The binder covers a mostly helical surface of an ArsR-type helix-turn-helix domain protein from Pontiella, where nonpolar side chains lie among charged ones and short loops. All structures and binding outcomes here come from computation, not measurement.

Target sequence: MRLEMLSLLNGRPPMFVQAIGEQLGCSEDVASKQLQLLADGDFLSQERKGRFLFYSGMESDRLGCLVLEESLRDGADLGSIMKSLTAFTHERRILIVRELAKGARVFEELCGATGISLDAMKRHLRKLEGRGFVERRDGCWHGIARKDRLGKDLLRIVLD

Starting three-helix binder: MDEEREEFRRAHNEAVEAALRFIEELIEEVREMRHVSRANRFILRIILFALPEFFEDIRDEDDLEEARELLQLAAEVRRDLQEG

Here is the predicted structure of the unmutated complex.
Amino acid sequence: MRLEMLSLLNGRPPMFVQAIGEQLGCSEDVASKQLQLLADGDFLSQERKGRFLFYSGMESDRLGCLVLEESLRDGADLGSIMKSLTAFTHERRILIVRELAKGARVFEELCGATGISLDAMKRHLRKLEGRGFVERRDGCWHGIARKDRLGKDLLRIVLD
Amino acid sequence: MDEEREEFRRAHNEAVEAALRFIEELIEEVREMRHVSRANRFILRIILFALPEFFEDIRDEDDLEEARELLQLAAEVRRDLQEG
Repeated sequence: MRLEMLSLLNGRPPMFVQAIGEQLGCSEDVASKQLQLLADGDFLSQERKGRFLFYSGMESDRLGCLVLEESLRDGADLGSIMKSLTAFTHERRILIVRELAKGARVFEELCGATGISLDAMKRHLRKLEGRGFVERRDGCWHGIARKDRLGKDLLRIVLD
Repeated sequence: MDEEREEFRRAHNEAVEAALRFIEELIEEVREMRHVSRANRFILRIILFALPEFFEDIRDEDDLEEARELLQLAAEVRRDLQEG
């Protein structure tokens, strides 16, 4: 149901609840509940026009679909794709990569710049290193620009 | 011999079903998040949009190890959400 709603609304004009329910073959009440859940999670946009509530897809979902389609076309397997995505499922790992995009940092500088504790920073850097987004070289941590398309797209998203 | 393959398929299907239920829980947890960057939310949404489709593909291929790896990755996402 939820994936079908996202697919229906992706790249289309806003639709009101009754029209969405008719397209998916479910009641207005079921559609309304699922649409609100998706909107509360920022998977959909909602707009009130008078007494009617409209739902539309978000541009970020379309870009995410393109990133996944391109990676699969390039021969990346699902496990590899998910491993790369999980590098950035924590807000603090995004902060670390953004700091390292400004230049290499000694460990203590990185903790100071991000406000991340020593123990948490060790865990985050280990995970980022294992996913190929950072490396330690000559006593400093460096951001890595991966050569594969998924790695490039993820860095673009993270650094935007 | 066929019985070993059938037991393997059963274990694989159970792992996939457990992963799909776990992903439903993750969707609810992400929906409740309030203080995350646009980039973090976007990446979480890509994962949650894609994972059910990928687990359905794995179920058809009968690859138990791949299903277990994806379940472990989903558990890592949950830990990241809980660490805040």

Each design makes a few swaps in the parent sequence, the best binder so far, and is compared with it.

## Design 1

In N40→Y/L51→M/L73→W, the original N40 hydrogen-bonds to the target's E91, and both leucines touch its M82. This form of the binder is predicted to grip more tightly and becomes the parent sequence. Y40 lies against target residues T89, H90, E91 and I94, hydrogen-bonding to the T89 backbone, while W73 adds the target's T86. The broad rings probably cover more surface, though no swap is tested alone.

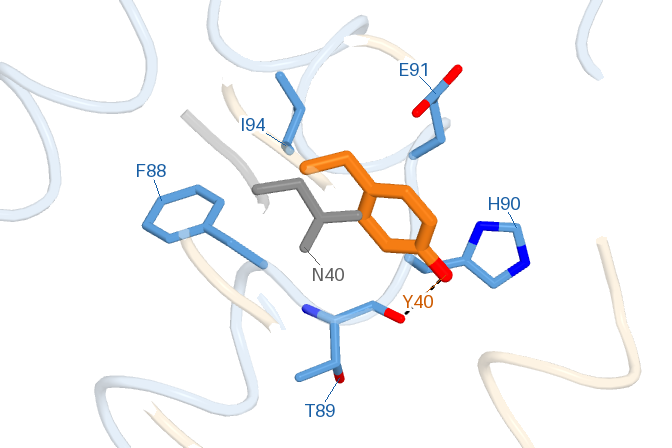
N40→Y beside target T89, H90, E91 and I94, with the old side chain gray, the new one orange and target residues blue. In every panel, a dashed line is a polar contact in that particular model; the description keeps to bonds found in a majority of the models.

## Design 2

R45→K/V77→A/L81→G replaces an arginine that pairs with the target's D61 and hydrogen-bonds to its G41 and D42 backbone; V77 and L81 make little or no contact. The swaps weaken predicted binding. The binder shifts, and K45 keeps the salt bridge but loses the G41 bond. Glycine may also loosen helix 3.

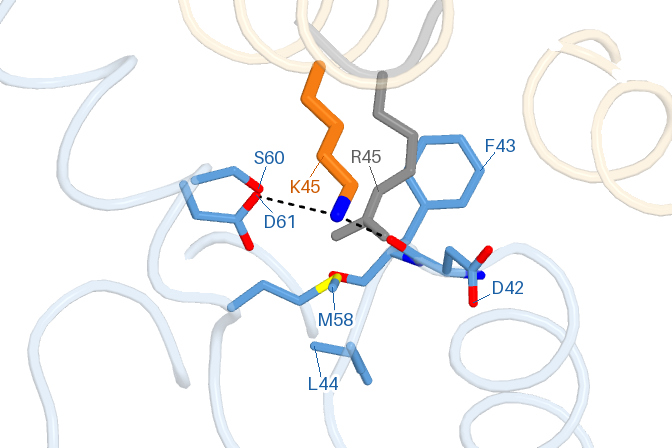
R45→K near target D42, F43 and D61, with the old binder overlaid on the new pose.

## Design 3

I43→G/E53→I/F54→V alters helix 2, where I43 meets the target's F88 and I157, E53 its M1 and L3, and F54 its L72, L78 and I81. Were the binder to take these swaps, the expected result would be a large loss of binding. In a shifted pose I53 reaches the target's L72, but G43 and V54 make almost no contact, probably leaving nonpolar surface unfilled.

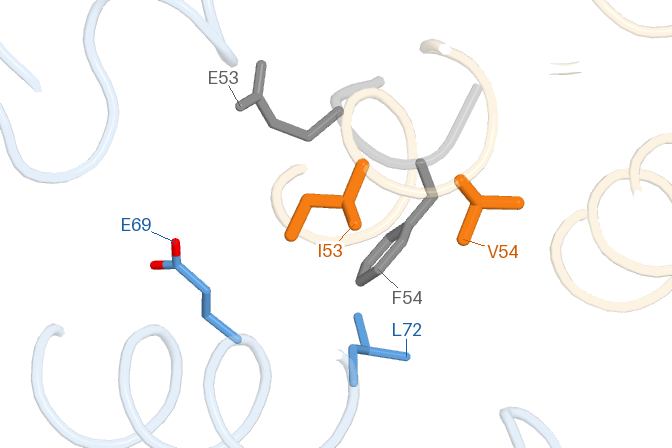
E53→I/F54→V near target E69 and L72, with the old binder overlaid on the new pose.

## Design 4

In R38→E/I47→R/A50→P, R38 starts without a steady partner, while I47 and A50 rest on the target's L85 and L68. The variant's predicted engagement fades sharply, and no reliable placement emerges. Plausibly, arginine brings charge into a greasy patch and proline disrupts helix 2.

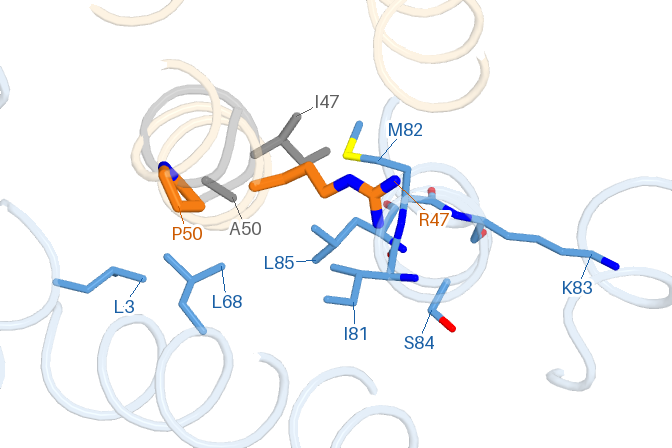
I47→R/A50→P near target L68 and L85, with the variant overlaid on the parent's pose.

## Design 5

I47→A/E53→L/W73→K changes the residues touching the target's L85, its M1 and L3, and its M82, K83 and T86, respectively. The predicted call is a loss of binding. The binder shifts; A47 still meets L85, and L53 touches the target's R2, L3 and L78. K73 has no lasting contact, so losing the tryptophan is a likely cost.

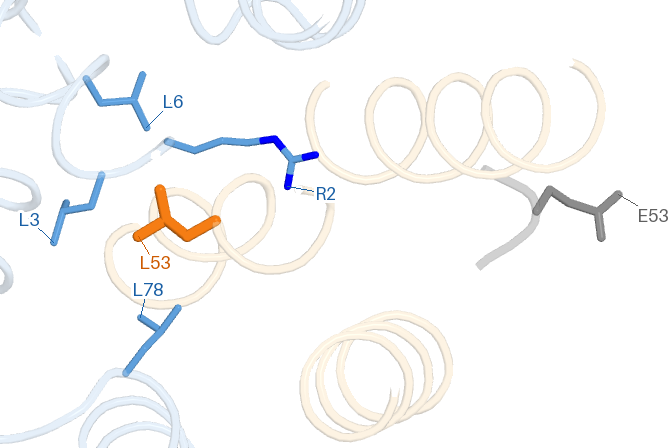
E53→L near target R2, L3 and L78, with the old binder overlaid on the new pose.

## Design 6

R45→M/F49→L/W73→A replaces the partner of the target's D61, a ring against its L6, L38 and F43, and the ring over its M82. This form is modelled to hold the target less tightly. M45 cannot form the salt bridge, L49 loses the target's L6, and A73 only grazes its T86. Any of these could contribute.

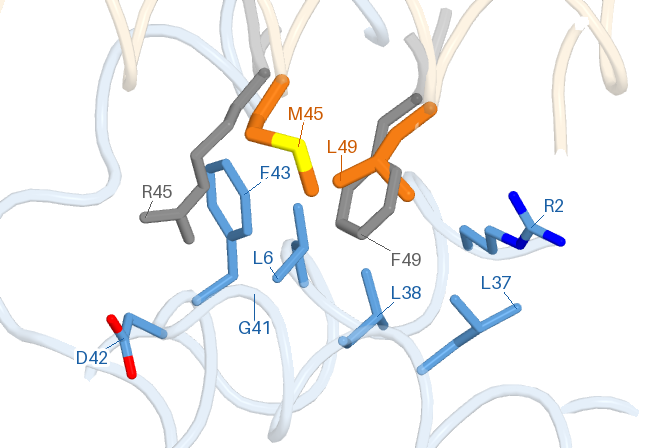
F49→L/R45→M near target L6, L38, D42 and F43.

## Design 7

R45→M/W73→F/V77→Y revisits the same arginine and tryptophan, along with a valine that skims the target's T86 and T89. The combination weakens computed binding. M45 retains only the target's F43, F73 moves to its T89, and Y77 finds no partner. The lost polar bonds and reduced coverage probably both matter.

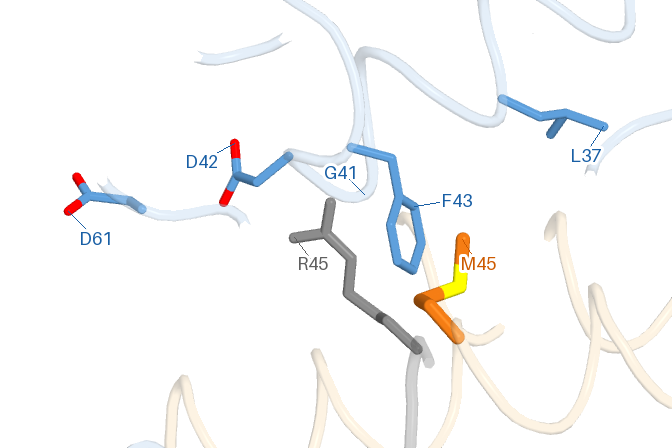
R45→M near target D42, F43 and D61.

## Design 8

In R31→K/A39→V/E69→D, the old residues touch the target's D40, I157 and, faintly, G79. With these swaps, the predicted result would be a large loss of binding. Yet K31 and V39 keep their partners, and D69 brushes the target's K127. The contacts do not explain so steep a decline.

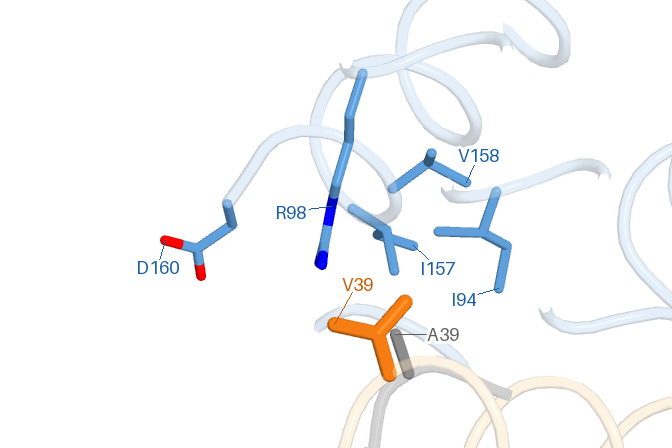
A39→V near target I94, I157 and V158.

## Design 9

P52→W/W73→I/D80→Y replaces a proline against the target's R2, the tryptophan over its M82, and an aspartate that hydrogen-bonds to its T89 and pairs with its R93 and K127. Engagement is expected to fade. W52 reaches the target's L37 and L38, and Y80 bonds to its E91, but I73 leaves M82. Both of D80's salt bridges vanish, perhaps outweighing the additions.

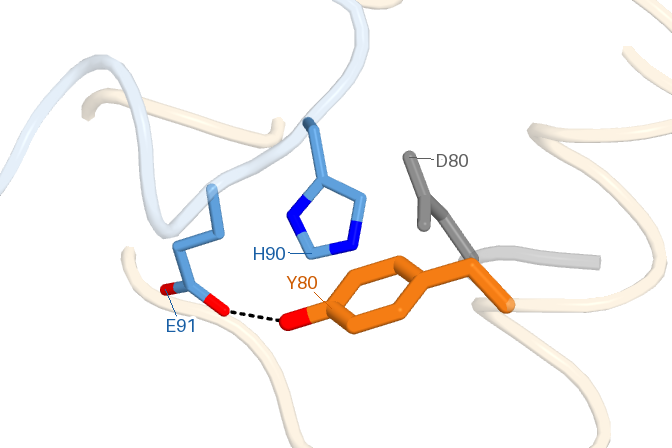
D80→Y near target H90 and E91, with the old binder overlaid on the new pose.

## Design 10

Before F42→K/R45→H/I47→K, F42 lies across the target's S60, D61, G64 and I157, R45 pairs with D61, and I47 touches its L85. The computed verdict is a loss of binding. K42 keeps only I157, H45 forms no salt bridge, and K47 sits against the target's M82 and L85, nonpolar neighbors that probably suit its charge poorly.

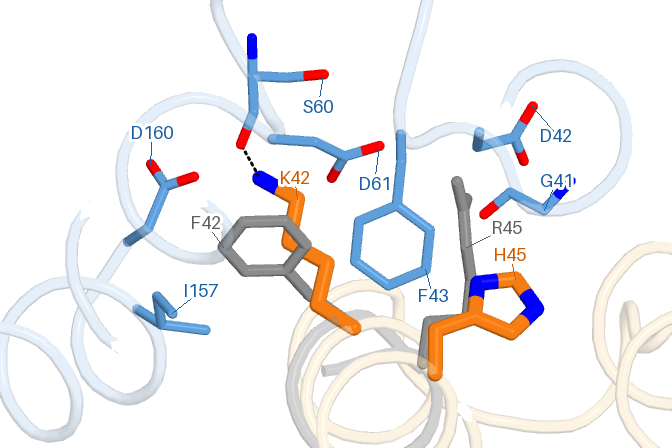
F42→K/R45→H near target F43, S60, D61 and I157.

## Design 11

A39→G/I47→M/D80→N changes the contacts with the target's I157, its L85, and its R93 and K127. This form has a looser predicted grip. M47 spreads onto the target's M82, T86 and T89, but G39 and N80 make only glancing contacts. Asparagine is close to aspartate in size, suggesting that charge matters at binder position 80.

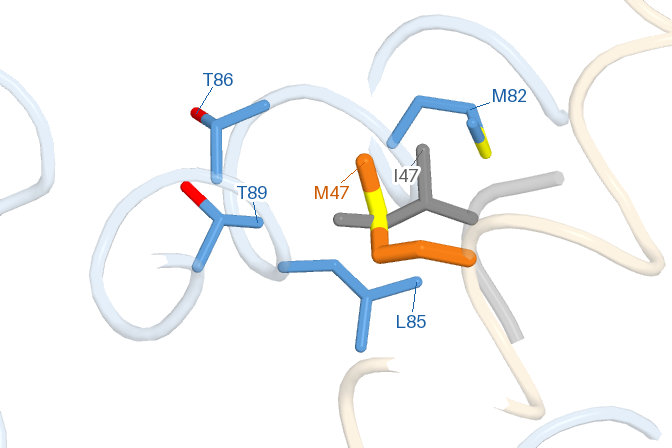
I47→M near target M82, L85, T86 and T89.

## Design 12

In I47→A/E53→L/F55→W, I47 starts against the target's L85, E53 meets its M1 and L3, and F55 has no steady partner. The swaps strengthen predicted binding, and all three enter the parent sequence. A47 keeps L85, L53 meets the target's L3, F43 and S71, and W55 makes no lasting contact. Design 5 shares the first two swaps, so the difference lies in keeping W73, adding W55, or both; the contacts point toward W73.

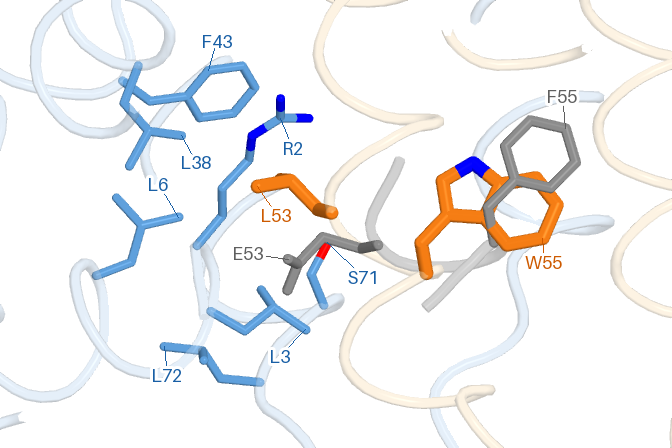
E53→L/F55→W near target L3, F43 and S71.

## Design 13

Y40→H/L53→E/W73→F replaces the ring on the target's T89–I94 stretch, the leucine on its L3 and F43, and a tryptophan now spanning its L78 to T86. Were these adopted, modelled binding would fall steeply. The binder sits differently, with H40 confined to the target's F88 and E91, E53 to L3, and F73 to T89. The smaller rings probably cover too little.

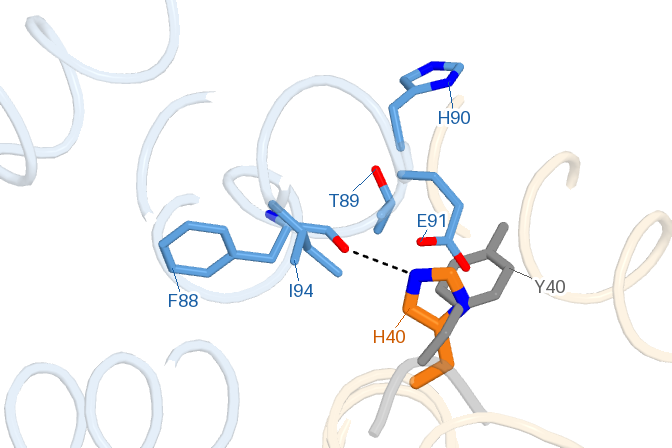
Y40→H near target F88, T89, H90 and E91.

## Design 14

Y40→H/L53→W changes the same tyrosine and leucine while retaining W73. Predicted engagement drops sharply, leaving no dependable pose. Histidine at position 40 is common to this design and the previous one, which casts suspicion on it, although W53 could also crowd the interface.

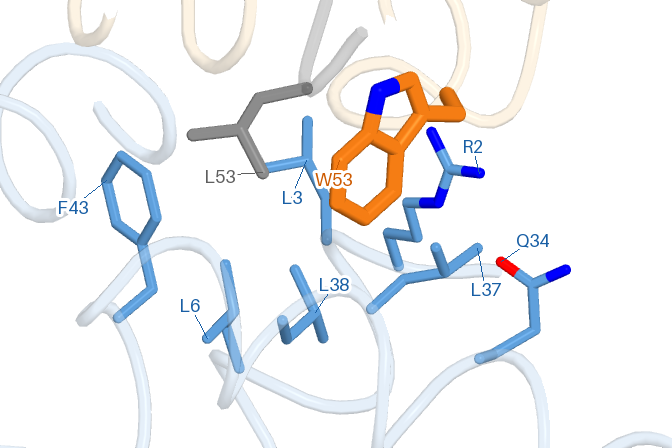
L53→W near target L3, L38 and F43, with the variant overlaid on the parent's pose.

## Design 15

In L20→K/I46→F/M51→E, L20 initially grazes the target's R2, I46 nestles among its F43, L63, V67 and L85, and M51 touches its M82. The predicted call is a large loss. The binder shifts, K20 has no partner, F46 turns toward the target's I81 and M82, and E51 leaves M82. The ring may be too bulky, and glutamate too polar.

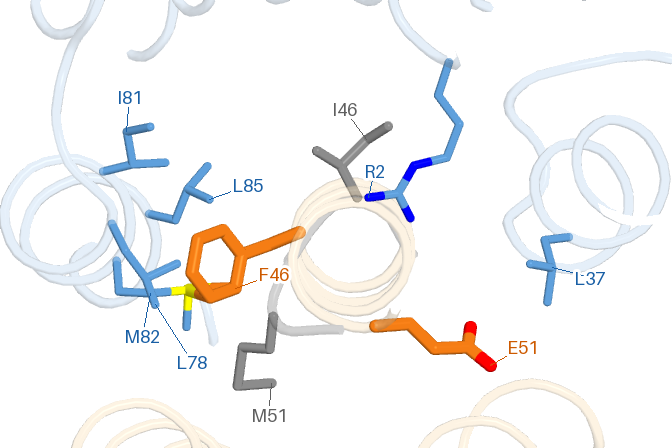
I46→F/M51→E near target I81, M82 and L85, with the old binder overlaid on the new pose.

## Design 16

P52→A/F54→M replaces a proline that skims the target's R2 and a ring contacting its S71, A76, D77, L78 and I81. This form is computed to grip more tightly and becomes the parent sequence. In a shifted pose, A52 meets the target's L3 and M54 keeps only L78. Removing proline may let helix 2 settle better, but the two swaps cannot be separated.

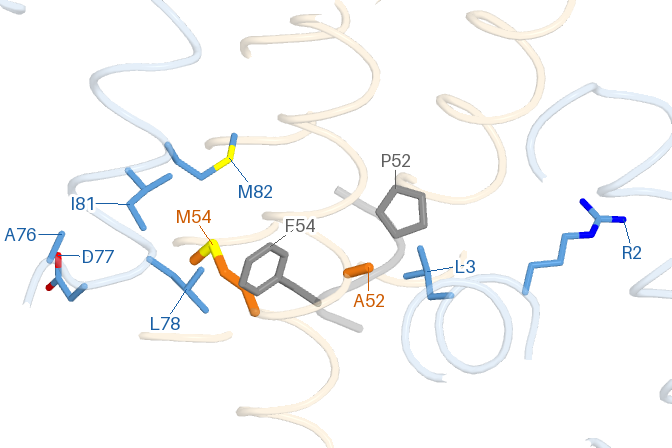
F54→M/P52→A near target R2, L3, L78 and I81.

## Design 17

I23→W/A39→F/L53→V changes residues resting on the target's L3, I157 and L78, respectively. The swaps weaken predicted binding. V53 keeps L78, but W23 moves to the target's L37 and F39 to its D160, suggesting that the larger rings do not fit the original sites.

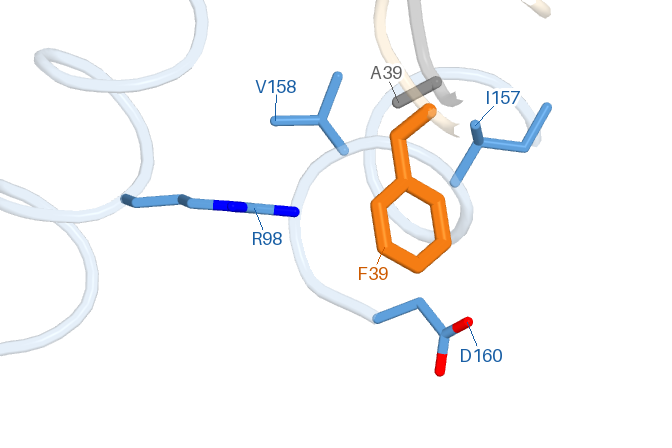
A39→F near target R98, I157 and D160.

## What the target wants

The best binder is design 16, which carries N40→Y/I47→A/L51→M/P52→A/E53→L/F54→M/F55→W/L73→W and is predicted to bind far better than the starting sequence.

Final sequence: MDEEREEFRRAHNEAVEAALRFIEELIEEVREMRHVSRAYRFILRIALFAMALMWEDIRDEDDLEEARELLQWAAEVRRDLQEG

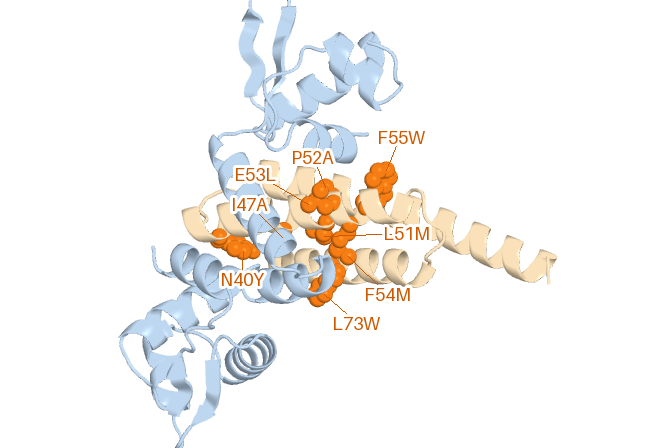
The whole final complex, with the target pale blue, the binder pale orange and side chains that differ from the start as orange spheres.

Because swaps come in groups, preferences at single positions are inferences. The predictions favor a nonpolar face on binder helix 2: F42 and I43 against the target's I157, I46 and A47 on its L85, F49 on its L6, A50 and M51 on its M82, and L53 and M54 on its L78. They also favor alanine at binder position 39 and two broad rings, Y40 along the target's T89–I94 stretch and W73 over its M82, K83 and T86.

Around this core, the favored designs keep complementary charges: binder R45 with the target's D61, D80 with its R93 and K127, and E76 with its K127 and R131. The predictions argue against adding charge to the nonpolar face, placing glycine or proline in helix 2, shrinking the rings at 40 and 73, enlarging residues 39 and 46, or trading the salt bridges for neutral contacts.